The target was a DUF1508 domain-containing protein: MTDKSKWFVYKLENGHEFGCFRIKPYNSPACAAALRDLAVKKAIFKMSEFKFAQEYMKVIAKHVIQDWENVVFITSAGEMKGETPYSLENAYQLLMHSDPDMNLSGWIVEKAKSIT

The starting binder was this nanobody, numbered sequentially along its chain: EVQLVESGGGLVQPGGSLRLSCAASGFTFSSYAMYWVRQAPGKGLEWVATIKSDGNTKYYVDSVKGRFTISRDNAKKSLYLQMNSLRAEDTAVYYCARGTPEGYGPNPNITILVYRGQGTLVTVSS

Modelled complex:
Amino acid sequence: MTDKSKWFVYKLENGHEFGCFRIKPYNSPACAAALRDLAVKKAIFKMSEFKFAQEYMKVIAKHVIQDWENVVFITSAGEMKGETPYSLENAYQLLMHSDPDMNLSGWIVEKAKSIT
Amino acid sequence: EVQLVESGGGLVQPGGSLRLSCAASGFTFSSYAMYWVRQAPGKGLEWVATIKSDGNTKYYVDSVKGRFTISRDNAKKSLYLQMNSLRAEDTAVYYCARGTPEGYGPNPNITILVYRGQGTLVTVSS
């Protein structure tokens, strides 16, 4: 199966690289179908904006973010050592906890849309 | 624009001391927990210490407890790491890091380290 994913580097304004992300096209069949299904569920179940945002991030985590390097999480009391490995759950946590100043989810979607 | 600038690294003999500083700008420093992390040659990042925004709640990785002290001065927007009784295994590039605001996100126990400075090199060698 042909993989149209591409690697992108997220750079801060000071030139420091936060992480490198492997991203699939936003219009991929799986992502498009998942987004359509979510839109239908939102209408039928009158989903709150908060719940919709959570479900949207699950779609992005599952169908758009496919891998990464150099990402670091810390739990309370600093229990993590080294770089955080990629996983679906970790991608969801990254999207839900990323610093609002960085707008990481917006950047990821922008890059996913840039893949033709 | 968030900026973090580390300084104070250098070459020191085992048993020696260094004090690292981090100058912060571009955000409300007093609203964030701050972190020191380090990267030894050929190794991944390792968390070293945390100080919460109140300046009083501090955590350390076990290998540095009793030797390192994290502190902050919210008026000067500065973070510090006093390192005593240095050992060869402390050799690393040390980074000052900012997390998300305390209590941010659906799981308040998780912090993503996005903003960090360029680092300052500490070499402990005879």
């Amino acid at each position: 199966m042909t993989d149209k994913s591409k690697w992108f580097v997220y750079k801060l304004e000071n030139g420091h690289e936060f992480g490198c992300f492997r991203i699939k096209p936003y219009n991929s069949p799986a992502c498009a179908a998942a987004l359509r299904d979510l839109a239908v569920k939102k209408a039928i179940f009158k989903m709150s904006e908060f719940k919709f945002a959570q479900e949207y991030m699950k779609v992005i985590a599952k169908h758009v973010i496919q891998d990464w390097e150099n990402v670091v999480f810390i739990t309370s009391a600093g229990e993590m050592k080294g770089e955080t490995p990629y996983s679906l759950e970790n991608a969801y946590q990254l999207l839900m906890h990323s610093d609002p100043d960085m707008n990481l989810s917006g950047w990821i979607v922008e890059k996913a849309k840039s893949i033709t | 624009e968030v900026q973090l600038v580390e300084s104070g690294g250098g070459l020191v003999q085992p048993g020696g001391s260094l004090r690292l500083s981090c100058a912060a700008s571009g955000f409300t420093f007093s609203s964030y927990a701050m972190y020191w992390v380090r990267q030894a040659p050929g190794k991944g990042l390792e968390w070293v210490a945390t100080i919460k925004s109140d300046g009083n709640t501090k955590y350390y990785v076990d290998s540095v407890k009793g030797r390192f002290t994290i502190s902050r001065d919210n008026a000067k927007k500065s973070l510090y790491l006093q390192m005593n009784s240095l050992r060869a295994e402390d050799t690393a590039v040390y980074y000052c890091a900012r997390g998300t605001p305390e209590g941010y996100g659906p799981n308040p126990n998780i912090t993503i380290l996005v903003y960090r400075g360029q680092g300052t090199l500490v070499t402990v060698s005879s």

Every structure and binding outcome here was predicted by modelling, not measured.

## Trial 1: R98H and P106V

Let's begin in the binder's CDR3 loop, where Arg98 formed a salt bridge with target Asp99, and Pro106 rested against target Met96 and His97. The R98H/P106V variant was built from the starting design, and it was predicted to be the weaker binder. It had no reliable bound pose and was dropped. Losing either the charge or proline's rigidity could have been responsible.

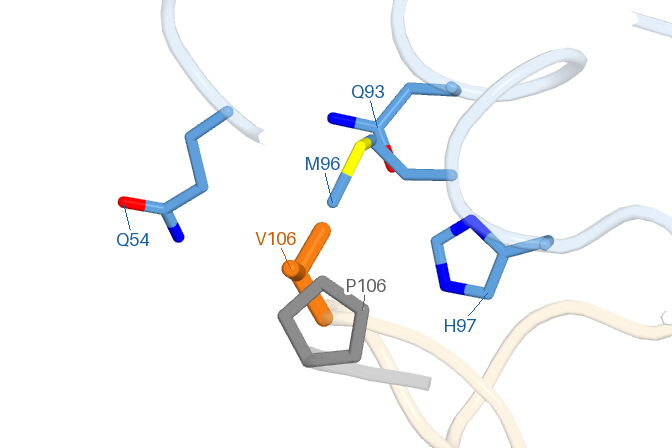
P106V near target Gln93, Met96 and His97, with the old side chain gray, the new one orange and target residues blue. Each close-up shows one of several predicted models, with close polar atoms joined by dashes; only those that persist from model to model count as bonds in the text.

## Trial 2: Y59R and V114T

Binder Tyr59, in CDR2, touched target Ala77, while Val114, in CDR3, lay against target Phe18 and Met102. The Y59R/V114T change helped predicted binding, and this variant became the current lead. Arg59 hydrogen-bonded to the backbone of target Ser76, and Thr114 contacted target Asp99 and Met102. Both put polar groups beside polar partners, so either might explain the gain.

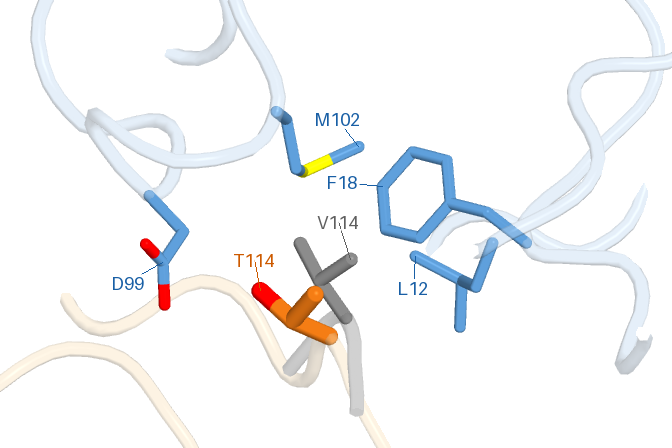
V114T among target Leu12, Phe18, Asp99 and Met102.

## Trial 3: I112V

In CDR3, Ile112 sat in a largely hydrophobic pocket formed by target Phe18, Phe73, Leu94 and His97. The I112V variant was about the same as the current lead in predicted binding, and was not adopted. Valine reached the same residues, suggesting that the pocket did not need isoleucine's extra carbon.

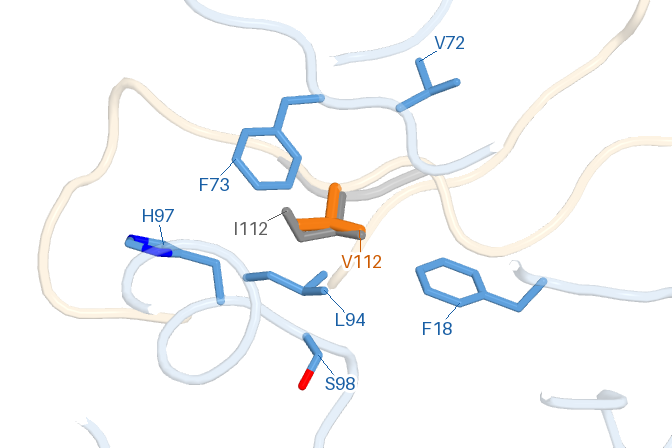
I112V among target Phe18, Phe73, Leu94 and His97.

## Trial 4: N107Q

Asn107, in CDR3, lay against target His97 and made a backbone hydrogen bond to it. Built from the current lead, the N107Q variant was modelled as the weaker binder and set aside. Gln107 found no steady partner, and binder Leu113 lost its backbone hydrogen bond with target Val72. Other loop contacts came and went, so the longer side chain may have shifted CDR3.

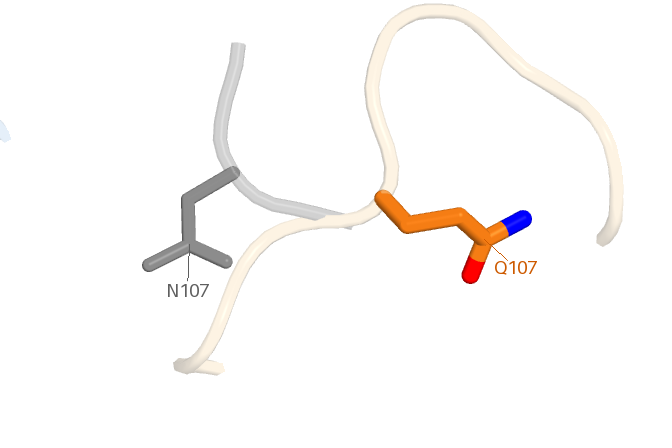
N107Q, with the old binder laid onto the new pose.

## Trial 5: Y35F and N109Y

Tyr35, in CDR1, touched target Ile74. Asn109, in CDR3, held target Ser76 through backbone pairing and further hydrogen bonding. The Y35F/N109Y change badly hurt predicted binding and was discarded. No dependable complex emerged. A bulky ring may have fitted poorly beside Ser76, though this trial alone could not separate the mutations.

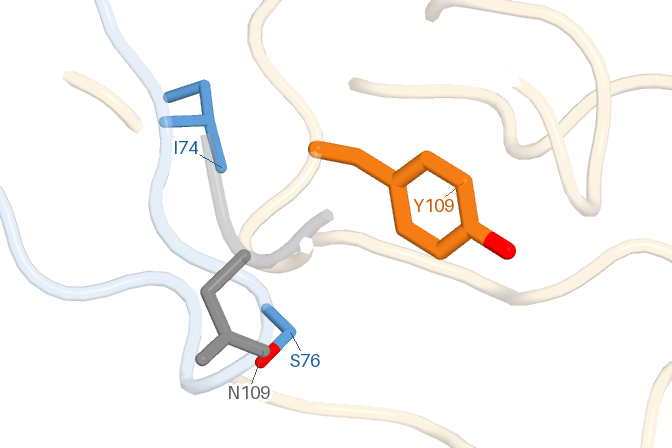
N109Y near target Ile74 and Ser76, with the variant laid onto the earlier design's pose.

## Trial 6: I112S

Now back to binder Ile112, in its pocket of target Phe18, Phe73, Leu94 and His97. The I112S variant was predicted to be a far weaker binder than the current lead, which stayed in place. It could not be positioned reliably on the target. Serine was probably too small and polar for a site that had accepted valine.

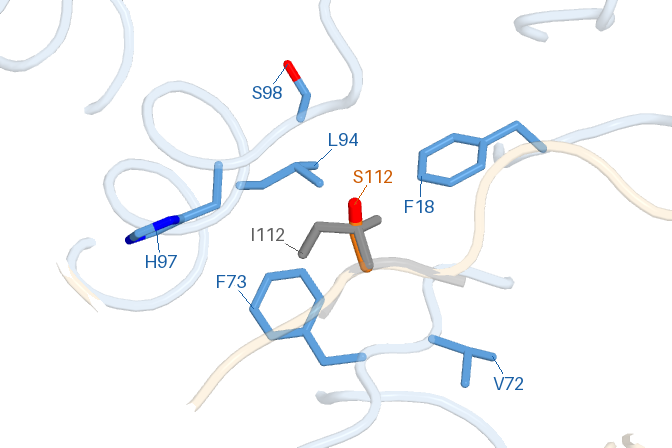
I112S with target Phe18, Phe73, Leu94 and His97.

## Trial 7: I110E and I112H

Ile110, also in CDR3, leaned on target Gln93 and His97, next to the pocket occupied by binder Ile112. The I110E/I112H variant was built from the current lead, and was much the weaker binder in the prediction. It lacked a convincing pose and was dropped. Charged or polar groups are costly to remove from water, which may have counted against both replacements.

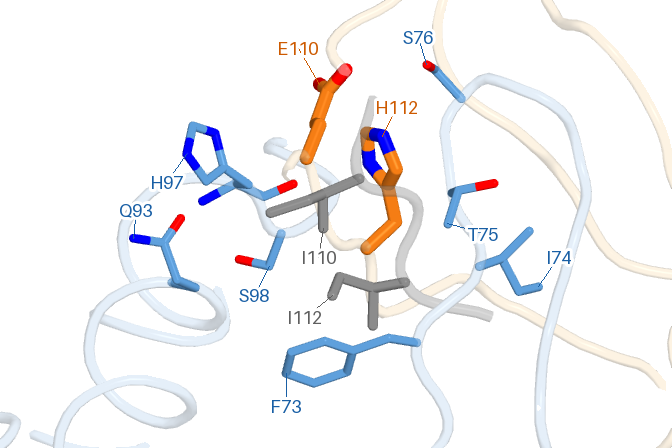
I110E and I112H near target Phe73, Gln93 and His97.

## Trial 8: G99R and T100N

Near the start of CDR3, Gly99 only grazed target Asp99, while Thr100 contacted target Ser98 and Asp99. The G99R/T100N change severely hurt computed binding and was not kept. Arginine near aspartate might have looked promising, but no trustworthy pose resulted. Perhaps the loop needed glycine's small size or threonine's branched shape.

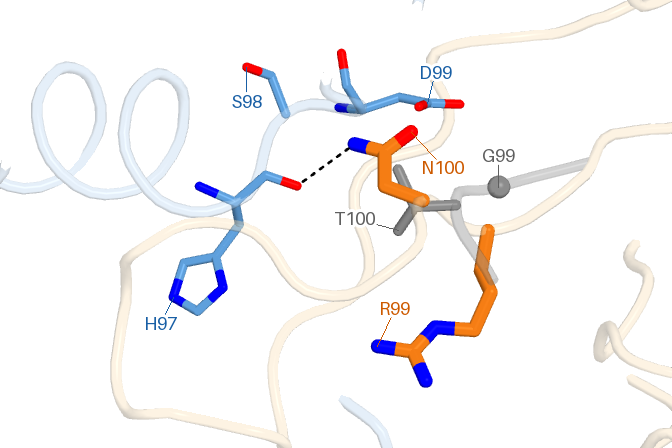
G99R and T100N beside target His97, Ser98 and Asp99.

## Trial 9: Y104V and Y115E

Both tyrosines belonged to CDR3: Tyr104 touched target His97 and Pro100, and Tyr115 touched target Leu12. The Y104V/Y115E variant was a weaker predicted binder than the current lead, and was left behind. Its placement was uncertain. Glutamate may have been unwelcome near target Leu12 and the acidic Glu13, but neither mutation was tested alone.

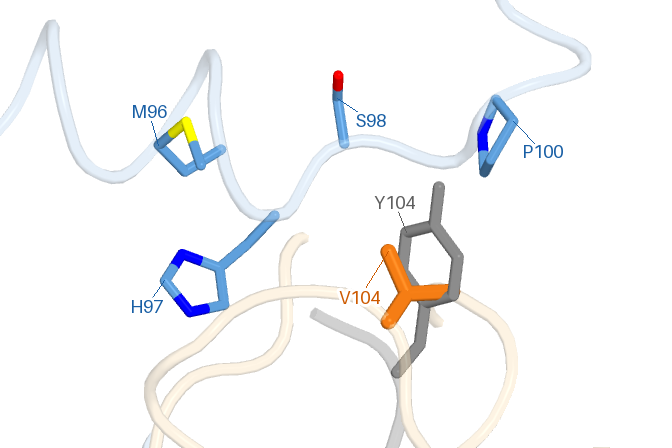
Y104V near target Met96, His97, Ser98 and Pro100.

## Trial 10: Y35F and I112V

Two familiar mutations came together here, at binder Tyr35, against target Ile74, and at binder Ile112, in the hydrophobic pocket. Built from the current lead, the Y35F/I112V variant was predicted to be the stronger binder, and took its place.

Phe35 still touched Ile74, while Val112 kept its pocket contacts and also reached target Ser98. Binder Ile110 picked up target Phe73. Since I112V alone had been neutral, the gain pointed to Y35F, by itself or together with valine. A ring without a hydroxyl plausibly suited the nonpolar Ile74 better. That also made N109Y the likelier culprit in trial 5.

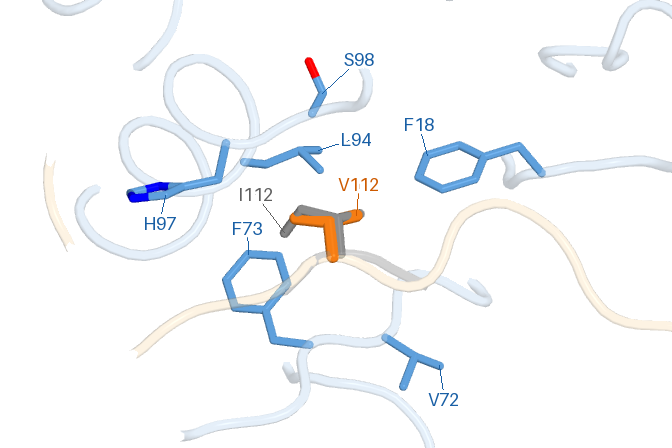
I112V surrounded by target Phe18, Phe73, Leu94, His97 and Ser98.

## Trial 11: Y104S

This time binder Tyr104, whose ring lay against target His97 and Pro100, was replaced on its own. The Y104S change greatly helped predicted binding and joined the current lead.

Ser104 merely brushed target Met96, His97 and Ser98. Elsewhere, binder Val2, Thr100 and Thr114 gained contacts with target Asp101, His97 and Phe18, respectively, while some packing against target Asn14 and Ile74 disappeared. Serine's own contacts did not explain the gain. Removing the large ring may have let the rest of the loop settle more favorably.

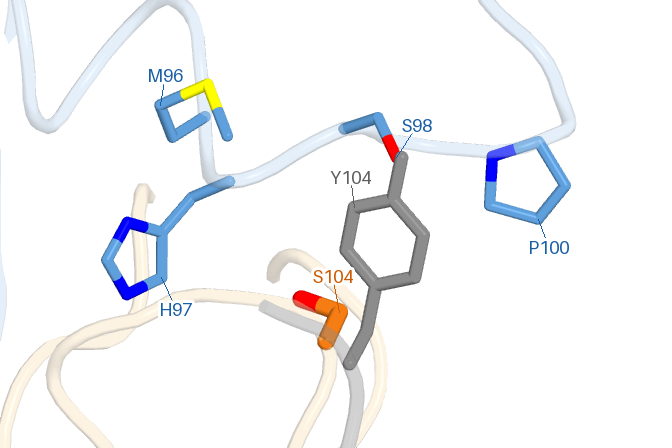
Y104S beside target Met96, His97, Ser98 and Pro100.

## Trial 12: V112E

Binder Val112 now filled the space between target Phe18, Phe73, Leu94 and His97. The V112E variant was modelled as a far weaker binder than the current lead and was rejected. No reliable pose remained, probably because burying a negative charge in a greasy pocket, near target Asp99, was too costly.

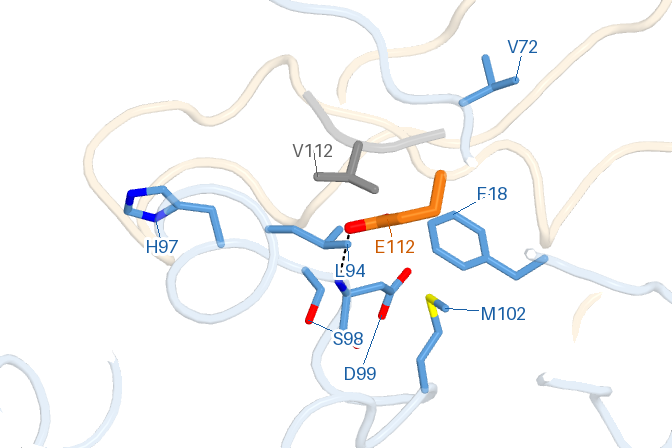
V112E among target Phe18, Leu94, His97 and Asp99.

## Trial 13: I110H and T111V

Binder Ile110 touched target Phe73, Gln93 and His97, with a backbone hydrogen bond to His97. Its neighbor Thr111 paired backbones with target Ile74. The I110H/T111V variant, built from the current lead, was by far the weaker predicted binder and was dropped. It gave no dependable complex. Histidine may have disrupted nonpolar packing, although losing threonine's hydroxyl could also have mattered.

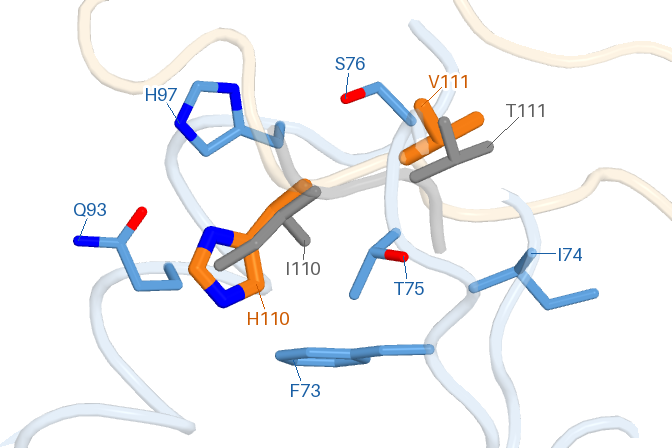
I110H and T111V near target Phe73, Ile74, Gln93 and His97.

## Trial 14: N109M

Binder Asn109 still lay against target Ser76 and hydrogen-bonded to it. The N109M change sharply hurt predicted binding and was not retained. Met109 preserved the backbone pairing but lost the additional hydrogen bond and the packing, and binder Val2 and Thr100 lost contacts too. A short, polar side chain apparently suited Ser76 in a way methionine could not.

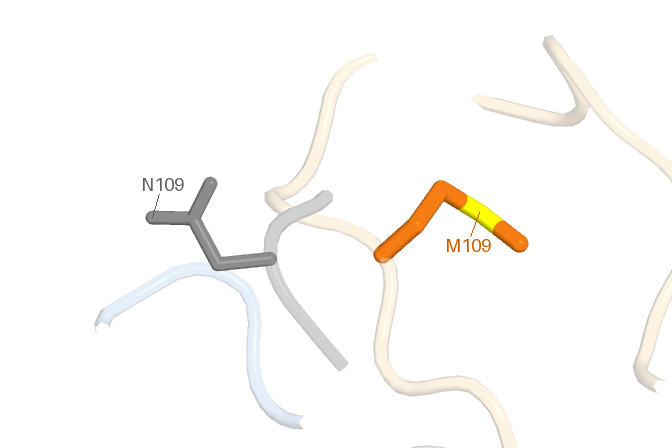
N109M, with the old binder superimposed on the new pose.

## Trial 15: T111E and T114V

Binder Thr111 paired with the backbone of target Ile74. Binder Thr114 touched target Phe18, Asp99 and Met102 and hydrogen-bonded to Asp99. The T111E/T114V variant was predicted to bind far more weakly than the current lead, which stood.

Glu111 kept the backbone pairing, while Val114 touched target Leu12 and Met102 but made no bond to Asp99. Binder Pro106 and Asn107 also lost interactions with target His97. The missing hydroxyl, the new charge beside Ile74, or both could have been to blame.

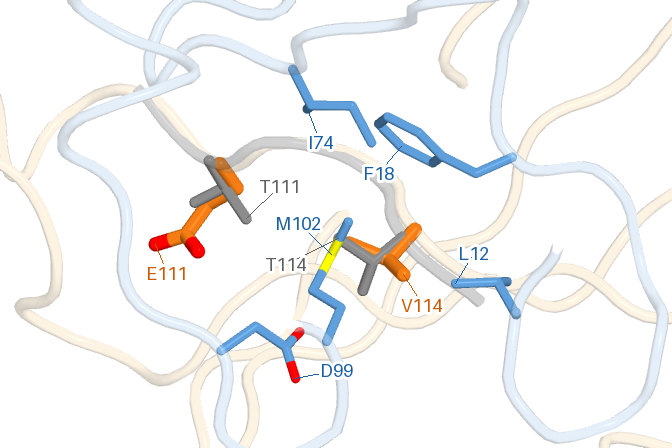
T111E and T114V with target Leu12, Phe18, Ile74, Asp99 and Met102.

## Trial 16: G99Q and P106A

Binder Gly99 made only glancing contact with target Asp99, and binder Pro106 rested on target Met96 and His97. Built from the current lead, the G99Q/P106A variant was computed to be much the weaker binder and was discarded. Its pose was unresolved. Glycine permits unusual backbone angles and proline restricts them, so either replacement might have reshaped CDR3.

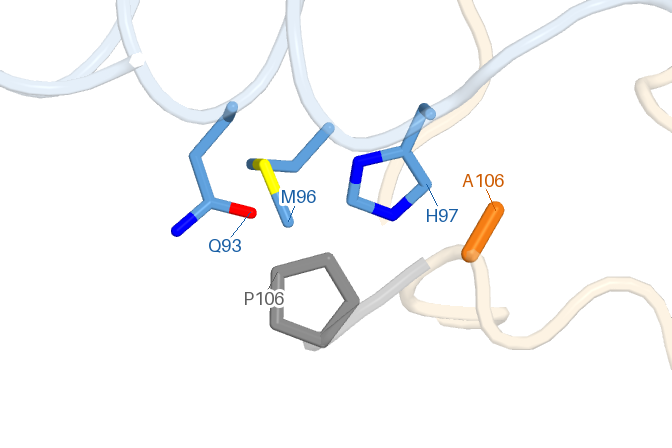
P106A near target Gln93, Met96 and His97, with the variant laid onto the earlier design's pose.

## Trial 17: R98H and P106H

By now, binder Arg98 formed salt bridges with target Asp99 and Asp101, while binder Pro106 still met target Met96 and His97. The R98H/P106H change greatly hurt predicted binding and was not adopted. There was no convincing pose to inspect. Histidine, shorter and mostly uncharged, was probably a poor substitute for arginine, and may also have disturbed the loop at position 106.

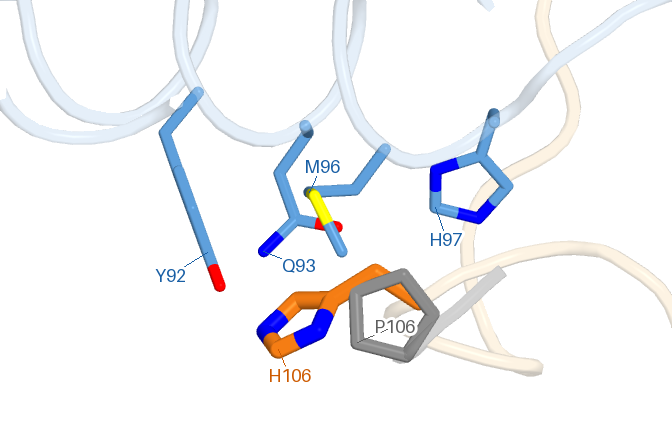
P106H near target Tyr92, Gln93, Met96 and His97, with the variant placed on the earlier design's pose.

## Trial 18: R98L and G105I

Binder Arg98, bridging those same aspartates, was changed along with CDR3's Gly105, which skimmed target Met96 and His97. The R98L/G105I variant was a far weaker predicted binder than the current lead and was dropped. It could not be placed reliably. Leucine could form no salt bridge, and isoleucine may have crowded the loop, but their effects were not separated.

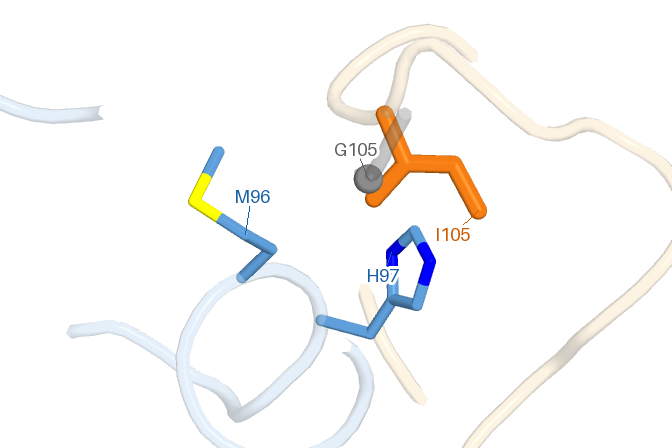
G105I beside target Met96 and His97.

## What the predictions favored

The best design came from trial 11 and carried Y35F, Y59R, Y104S, I112V and V114T: EVQLVESGGGLVQPGGSLRLSCAASGFTFSSYAMFWVRQAPGKGLEWVATIKSDGNTKRYVDSVKGRFTISRDNAKKSLYLQMNSLRAEDTAVYYCARGTPEGSGPNPNITVLTYRGQGTLVTVSS

It was predicted to bind far better than the starting nanobody, with a confidently modelled interface.

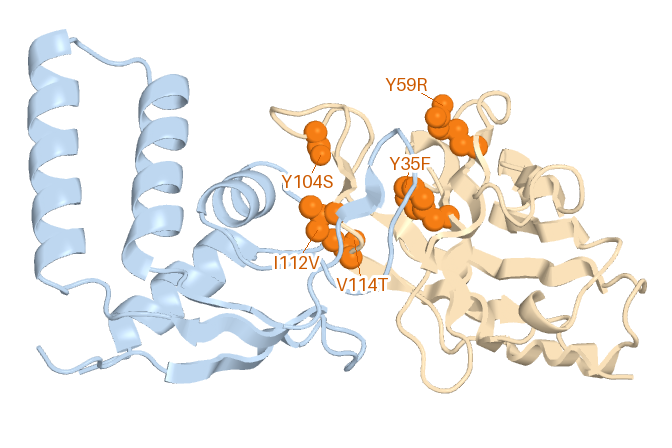
The final complex, with the target pale blue, the binder pale orange and side chains that differ from the start as orange spheres.

So what did this target want? In the models, CDR3 carried most of the interface. Binder Asn109, Thr111 and Leu113 paired backbones with target Ser76, Ile74 and Val72, while binder Ile110 and Val112 packed around target Phe73 and His97. Outside CDR3, binder Phe35 and Trp47 covered target Ile74, and framework residues Val37, Leu45 and Trp47 met target Met80.

The predictions favored valine or isoleucine at binder position 112, asparagine at 107 and 109, and a small serine over tyrosine at 104. Paired mutations supported, less directly, phenylalanine at 35 and isoleucine at 110. They also supported polar partners for the target's loops: binder Arg98 for Asp99 and Asp101, Thr114 for Asp99, and Arg59 for the Ser76 backbone.

Finally, the predictions argued against polar or charged residues in the hydrophobic pocket, and against longer replacements for those two asparagines. With less certainty about individual blame, they also warned against removing Arg98's charge, putting glutamate at binder position 111 or 115, or replacing Gly99, Gly105 and Pro106, which probably helped give CDR3 its shape.